A minibinder and its variants against a bacterial tail fiber assembly protein

The starting design is a 75-residue minibinder that rests strands, loops and its second helix against a bacterial tail fiber assembly protein. Every structure and binding effect described here is computed, not measured.

Target sequence: MYTIADFDLTNVIHRQDGSYVAIMKDNGIPYHIASDIDDHRPLLSSFLEYVSAHPECVTEEQPYVPPVPTTEELAARIRIERDKRIAETDYLVMPDYPLDTDNLEEIKAYRQALRDLPQQPGFPWNGPDDPACPWPVEPLSK

Starting design: GEYVEFELDLVYDVFAEVDEEMPNVLNVKIWPIGADEDNPLVDVKVNFRRSSLKDEEKLKEYVSYVAESYLAQLQ

The two are predicted to dock like this:
């Protein structure tokens, strides 16, 4: 059980969600003291009382702005996933693998559809996980 | 060895693993997706509640929360 005396109170960070961050003196590690963690209630109450009395020791956290992926980044991710899916079928097109002619032609068509994916209208959509991304259906799914 | 690994905001890979010596500490690393693993943008230690190991979604939520704090400092 921690008490407020276990922390360095000279620079307490107030987070956007209303929680606090303070460095644990014994190990130098930042500890997150959140309002929604029940077994932290005594410690959080102590922090609230302290910061009310010592606003000069509190620094407000800068807001996090999620980045927007560029079309180049989204395209690169699709090519990575495409190459992975092609490679997963490499064993099926080895000369000594016993696959009948019809199934082999299906695998070759699947691999070609993967290679052609960047040339489809709308590429790169919103990346490999976008429902609009028309991943070919694997013909020999398990 | 317990850990979580996930993508954040479609642009970052996040990895967090329990510290080998401090059982209530996570080692958190963050990279841009596709970047060199040897050069993370963020490589920090943070406290966590071990009860979160029972619920991967809760642990990911906490680690996302921590990651956003450190990424905001780089903006």
């Amino acid at each position: 059980m921690y008490t407020i005396a276990d922390f360095d109170l000279t620079n307490v960070i107030h987070r956007q969600d209303g929680s606090y961050v303070a460095i644990m003196k014994d190990n130098g590690i930042p500890y997150h003291i959140a309002s929604d963690i029940d077994d932290h209630r005594p410690l959080l109450s102590s922090f609230l009382e302290y910061v009310s009395a010592h606003p000069e020791c509190v620094t407000e956290e800068q807001p996090y702005v999620p980045p927007v992926p560029t079309t180049e980044e989204l395209a690169a991710r699709i090519r990575i996933e495409r190459d992975k899916r092609i490679a997963e079928t490499d064993y099926l097109v080895m000369p000594d693998y016993p696959l009948d002619t019809d199934n082999l032609e299906e695998i070759k068509a699947y691999r070609q559809a993967l290679r052609d994916l960047p040339q489809q209208p709308g590429f790169p959509w919103n990346g490999p996980d976008d429902p609009a991304c028309p991943w070919p259906v694997e013909p020999l799914s398990k | 060895g317990e850990y979580v690994e996930f993508e954040l905001d479609l642009v970052y890979d996040v990895f967090a693993e329990v510290d080998e010596e401090m059982p209530n500490v996570l080692n958190v690393k963050i990279w841009p997706i596709g970047a060199d693993e040897d050069n993370p943008l963020v490589d920090v230690k943070v406290n966590f509640r071990r009860s979160s190991l029972k619920d991967e979604e809760k642990l990911k939520e906490y680690v996302s929360y921590v990651a956003e704090s450190y990424l905001a400092q780089l903006q």

Binder residues Asp9 to Tyr12 lie along a proline-rich target loop running from Tyr64 to Pro69. The binder's Met22, Val25 and Lys45 gather around target Ile29, and its Asn47 sits against target Tyr31. The second helix meets the target's Arg15, His32 and Tyr64. Each variant is built on, and compared with, the best design so far.

1. What does D9I/K45G do to the starting design? The modelled interaction gets much weaker. Binder Asp9 had hydrogen-bonded to target Tyr64 and touched Pro66 and Pro67, while binder Lys45 lay against target Ile29. The variant has no reliable placement, so its contacts are unknown. Losing the hydrogen bond or putting flexible glycine in a strand could each be responsible.

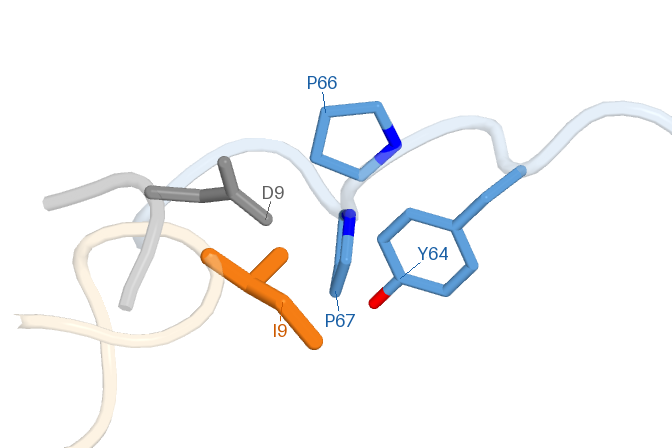
D9I is shown near target Tyr64, Pro66 and Pro67, with the old side chain gray, the new one orange and target residues blue. Dashes in these pictures mark polar contacts in a single prediction; the text follows the consensus of the predictions, so the two can differ.

2. How does D9A/A72T fare? It is computed to be unfavorable, and again the binding position is uncertain. Both original binder residues touched target Tyr64. Alanine cannot supply aspartate's side-chain hydrogen bond, and branched threonine suits a helix less well than alanine, so either swap may contribute.

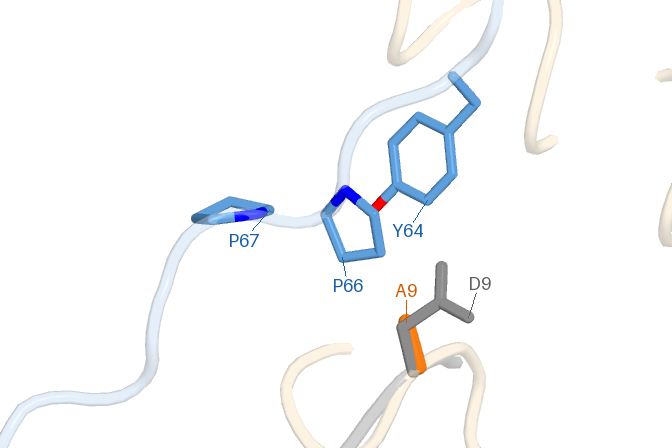
D9A is shown with target Tyr64, Pro66 and Pro67.

3. What follows from Y62Q/Q75T? The pair is predicted to destabilize the complex, so the starting design stays. Binder Tyr62 only grazed target His32, whereas binder Gln75 lay against target Tyr64 and Val65 and hydrogen-bonded to the latter's backbone. Threonine may be too short for that bond, but without a dependable model of the complex, neither swap can be singled out.

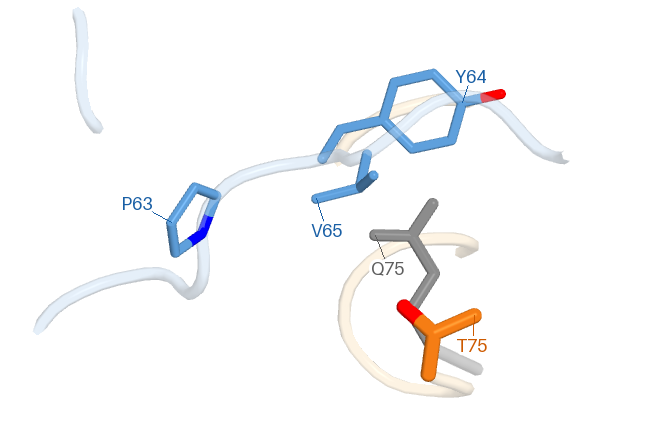
Q75T appears beside target Pro63, Tyr64 and Val65.

4. What happens with R49P, in a binder loop? The modelled interaction gets much stronger, and the swap is carried forward. Arginine lay against target Ile37, while proline settles on target Tyr31. Nearby, binder Val46 gains contact with target His32. Binder Asn47 gives up its hydrogen bond to that histidine's backbone, but reaches target Met24 and hydrogen-bonds to target Asn27. Proline restricts the backbone, which may hold the preceding strand in a better position.

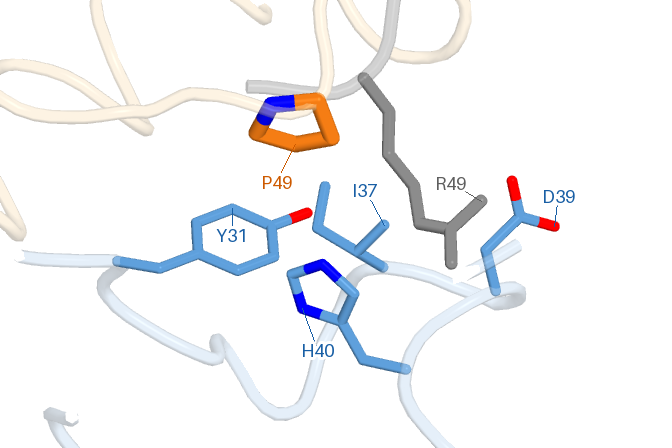
R49P is shown among target Tyr31, Ile37, Asp39 and His40.

5. How does S52L/E61R affect the new best design? It is predicted to stabilize the complex, and both swaps are kept. In the binder's first helix, Leu52 rests on target Ile37, which serine hardly reached. In the second, Arg61 forms a salt bridge with target Asp36, where glutamate had placed a like charge. Binder Pro49 eases away from target Tyr31. Better hydrophobic contact and the switch from repulsion to attraction may both help, though this variant cannot separate them.

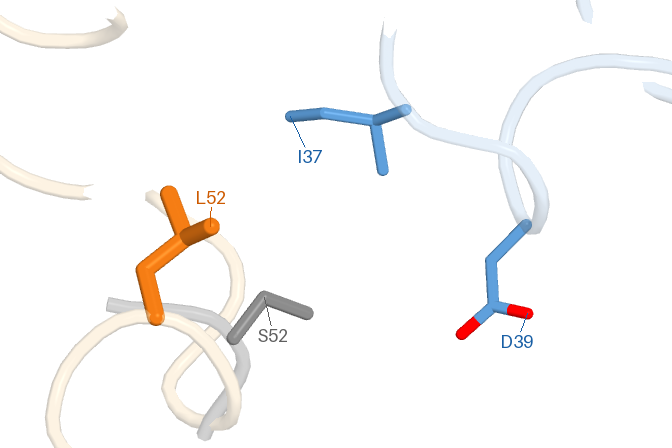
S52L appears with target Ile37 and Asp39.

6. Does N24D/Y65S shift the balance? The modelled interaction stays about the same, and the swaps are not kept. Binder position 24 only brushes target Tyr2 either way. Binder Tyr65 had rested on target Arg15, His32 and Ala34 and hydrogen-bonded to Ser19. Serine loses these contacts but keeps the backbone bond to Arg15 and adds another hydrogen bond there, which may compensate. The binder's Val46 and Tyr70 also lose hold of target His32.

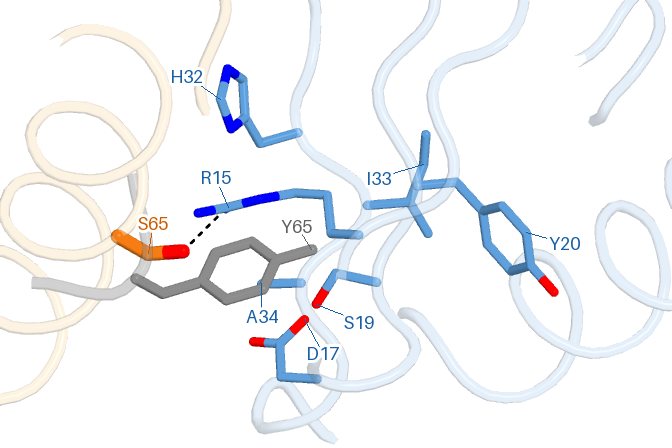
Y65S is shown with target residues including Arg15, Ser19, His32 and Ala34.

7. What about Y65F alone? It is computed to be roughly neutral, so tyrosine stays. Phenylalanine preserves the ring's contacts and adds target Asp17, but cannot hydrogen-bond to target Ser19. Binder Ser69 also loses its bond to target Glu61. Neither hydrogen bond appears essential in this setting.

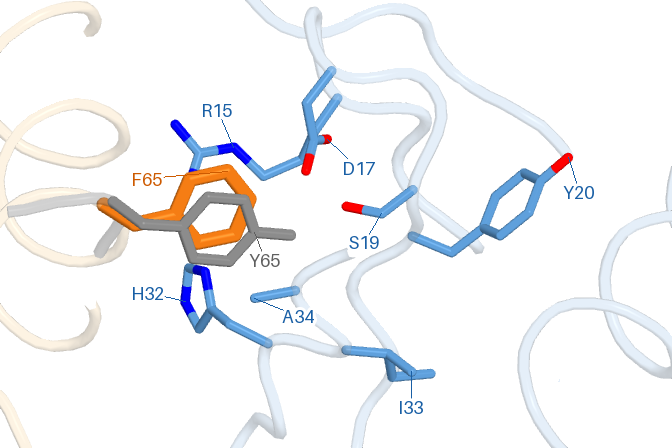
Y65F is shown near target Arg15, Asp17, Ser19, His32 and Ala34.

8. What is the effect of Y65E/S69A? The modelled interaction gets weaker. Binder Glu65 forms a salt bridge with target Arg15, but lacks the ring's packing and sits near the target's negative Asp17 and Asp36. Binder Ala69 cannot bond to target Glu61, and the binder's Val46 and Tyr70 leave target His32. Since similar losses were tolerated in the previous two variants, charge repulsion is a plausible cause, although the losses may also add up.

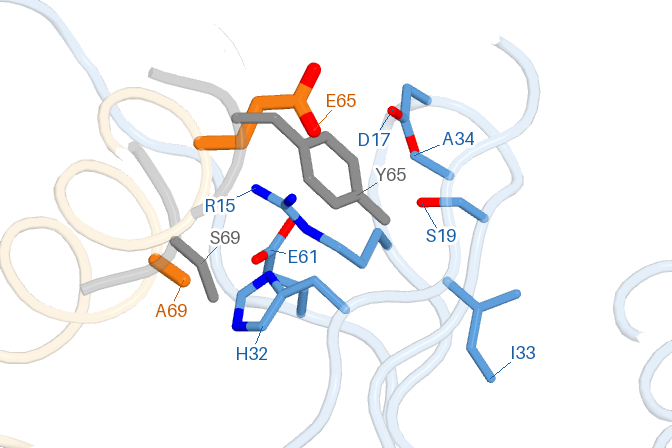
Y65E/S69A is shown with target Arg15, Asp17, His32 and Glu61.

9. How does L52W/Y70I compare? Predicted stability hardly changes, and neither swap is adopted. Binder Trp52 keeps leucine's contact with target Ile37, spreads onto Met1, Asp39 and His40, and hydrogen-bonds to Asp39. Binder Ile70, however, loses the packing and hydrogen bond that tyrosine made with target His32. A gain and a loss may cancel, or both may matter little.

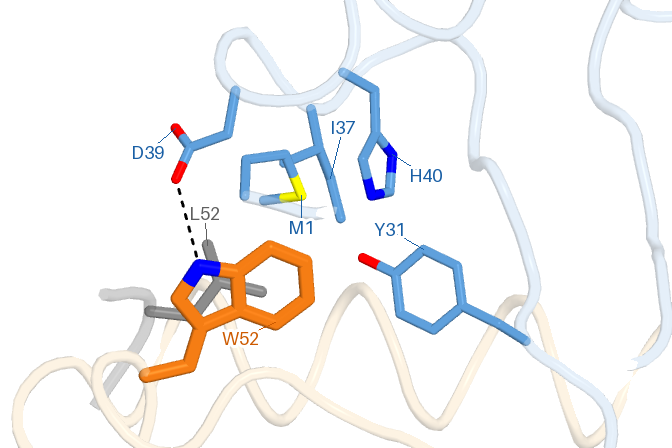
L52W appears among target Met1, Tyr31, Ile37, Asp39 and His40.

10. What does Y62H do in the binder's second helix? It leaves the modelled interaction essentially unchanged and is not kept. In the best design so far, binder Tyr62 lies against target His32, Ala34 and Ile37 and hydrogen-bonds to the His32 backbone. Histidine retains only the Ile37 contact, while binder Pro49 returns to target Tyr31. A smaller ring that still reaches Ile37 may be enough.

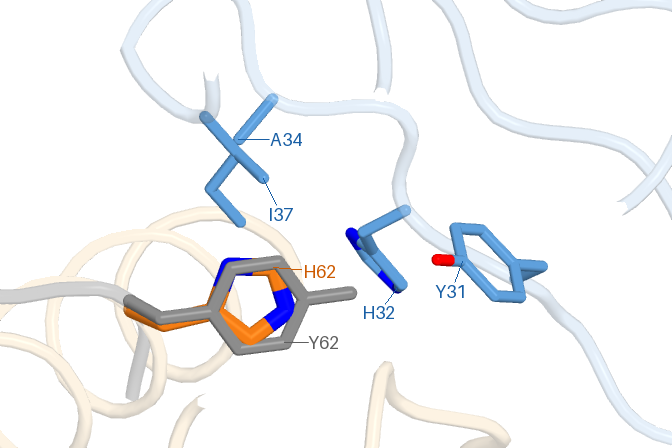
Y62H is shown with target Tyr31, His32, Ala34 and Ile37.

11. What comes of D9E/E68R? The pair is computed to be about neutral and is left behind. Binder Glu9 keeps aspartate's hydrogen bond and packing with target Tyr64, while touching Pro67 in place of Pro66. Binder position 68 leans on the same tyrosine with either charge, suggesting that this contact depends on the side chain's carbon stem more than its tip.

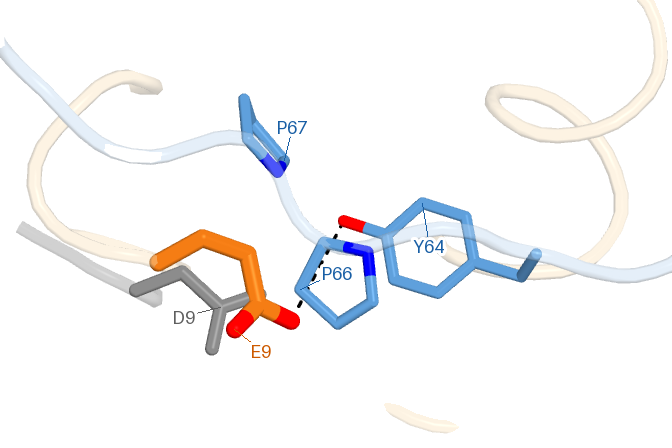
D9E appears beside target Tyr64, Pro66 and Pro67.

12. How does Y62T turn out? This swap is predicted to destabilize the complex. Threonine loses tyrosine's contacts with target His32 and Ala34 and scarcely reaches Ile37. The binder's Tyr65 also slips off target His32 and Ser19, and its Tyr70 loses the hydrogen bond to His32. With histidine tolerated, and glutamine part of an earlier unfavorable pair, position 62 seems to prefer a ring, perhaps to help seat the helix.

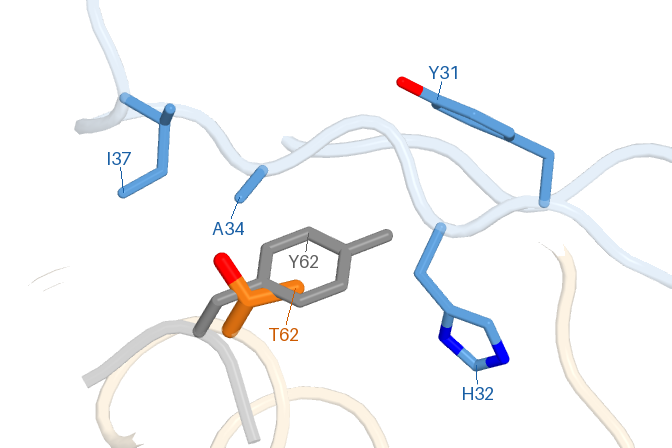
Y62T is shown near target Tyr31, His32, Ala34 and Ile37.

13. What happens with N47W, in the binder's fourth strand? It is computed to be unfavorable. Asparagine had hydrogen-bonded to target Asn27 and the backbone of Ile29 and Pro30. Tryptophan keeps the backbone-to-backbone bond with Pro30 and gains a bond to target Tyr2, but loses asparagine's side-chain bonds. The binder's Met22, Val25 and Lys45 all come away from target Ile29, so the bulky ring probably disturbs a closely fitted patch.

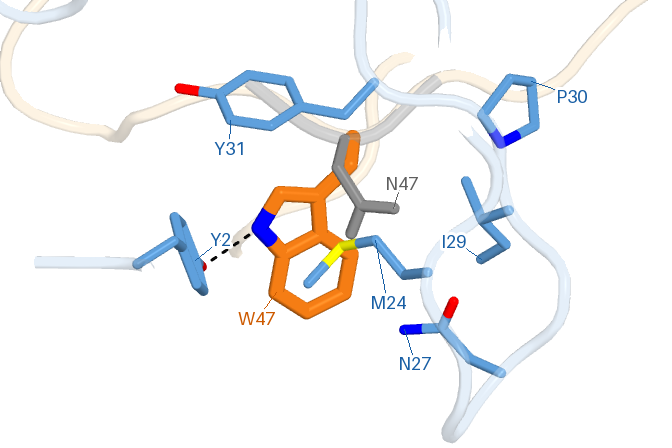
N47W appears among target Tyr2, Met24, Asn27, Ile29, Pro30 and Tyr31.

14. Where does R61V leave the design? The modelled interaction gets weaker. Valine cannot form binder Arg61's salt bridge and hardly reaches target Asp36. Binder Tyr62 also loses target Ala34, and binder Tyr70 loses target His32. This single swap suggests that arginine contributes in its own right, beyond removing the original glutamate's repulsion.

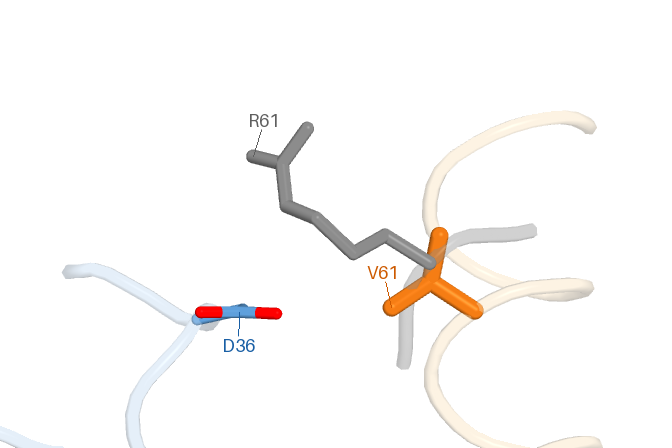
R61V is shown with target Asp36.

15. What does P49F/S69Q bring? It is predicted to destabilize the complex greatly. Where proline made only glancing contact, binder Phe49 lies against target Met1, Tyr2, Tyr31, Asp39 and His40. Binder Gln69 trades serine's bond to target Glu61 for one to His32, and rests on Arg15 and His32. These added contacts do not explain the result. Losing proline's backbone restraint would fit the earlier effect of R49P, but glutamine may share the blame.

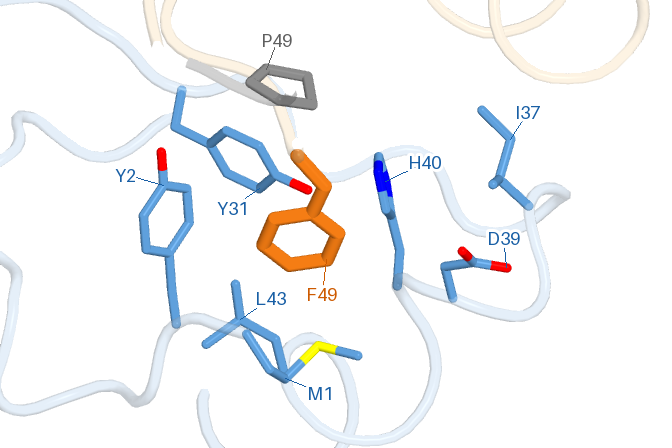
P49F is shown with target residues including Met1, Tyr2, Tyr31, Asp39 and His40.

16. How does L8I fare in the binder's first strand? It is computed to be about neutral, and leucine stays. Both side chains only skim target Tyr64, so exchanging these similar hydrophobic residues probably alters little at the interface.

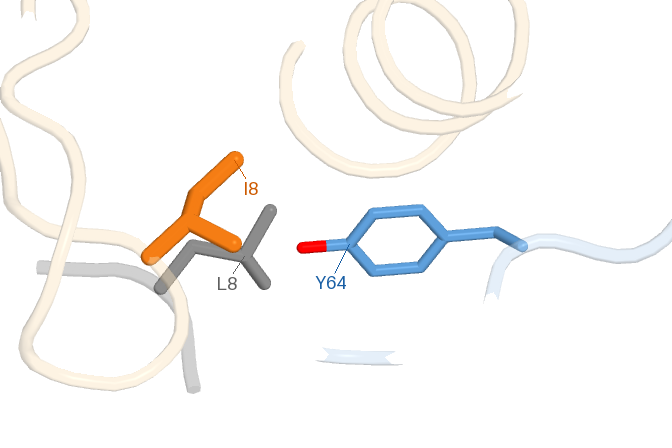
L8I appears beside target Tyr64.

The best design overall carries R49P/S52L/E61R. Its modelled interaction is much stronger than that of the starting design, and its interface is predicted with confidence.

Final design: GEYVEFELDLVYDVFAEVDEEMPNVLNVKIWPIGADEDNPLVDVKVNFPRSLLKDEEKLKRYVSYVAESYLAQLQ

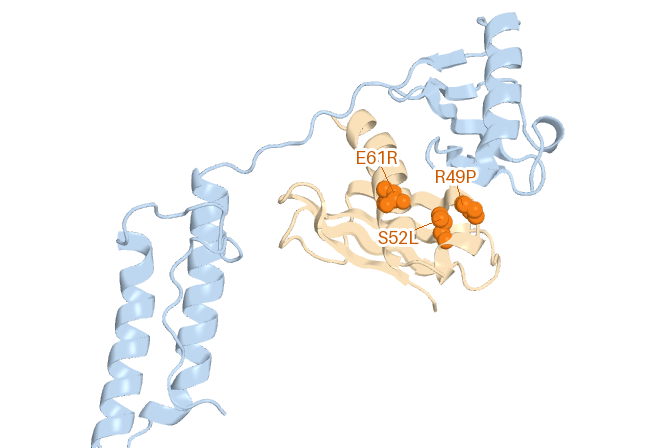
The whole final complex is shown with the target pale blue, the binder pale orange and the side chains changed by R49P/S52L/E61R as orange spheres.

Against this target, the predictions favor proline at binder position 49, apparently for its backbone shape, and a compact hydrogen-bonding Asn47 beside the target stretch from Asn27 to Tyr31. They favor positive Arg61 opposite target Asp36, and a tyrosine or histidine ring at binder position 62 against target Ile37. A hydrophobic residue at binder position 52 also suits that isoleucine, though its effect was never isolated. Binder position 65 accepts tyrosine, phenylalanine or, in one paired variant, serine.

The favored designs also keep the binder's Met22, Val25 and Lys45 around target Ile29, and its Ala72, Gln75 and an aspartate or glutamate at position 9 against target Tyr64, although their separate contributions are unresolved. The predictions argue against tryptophan at binder position 47, short branched residues at 61 or 62 and, less certainly, a negative charge at 65 or the replacement of Pro49. Matching shape and charge appears to count for more than simply touching more of the target.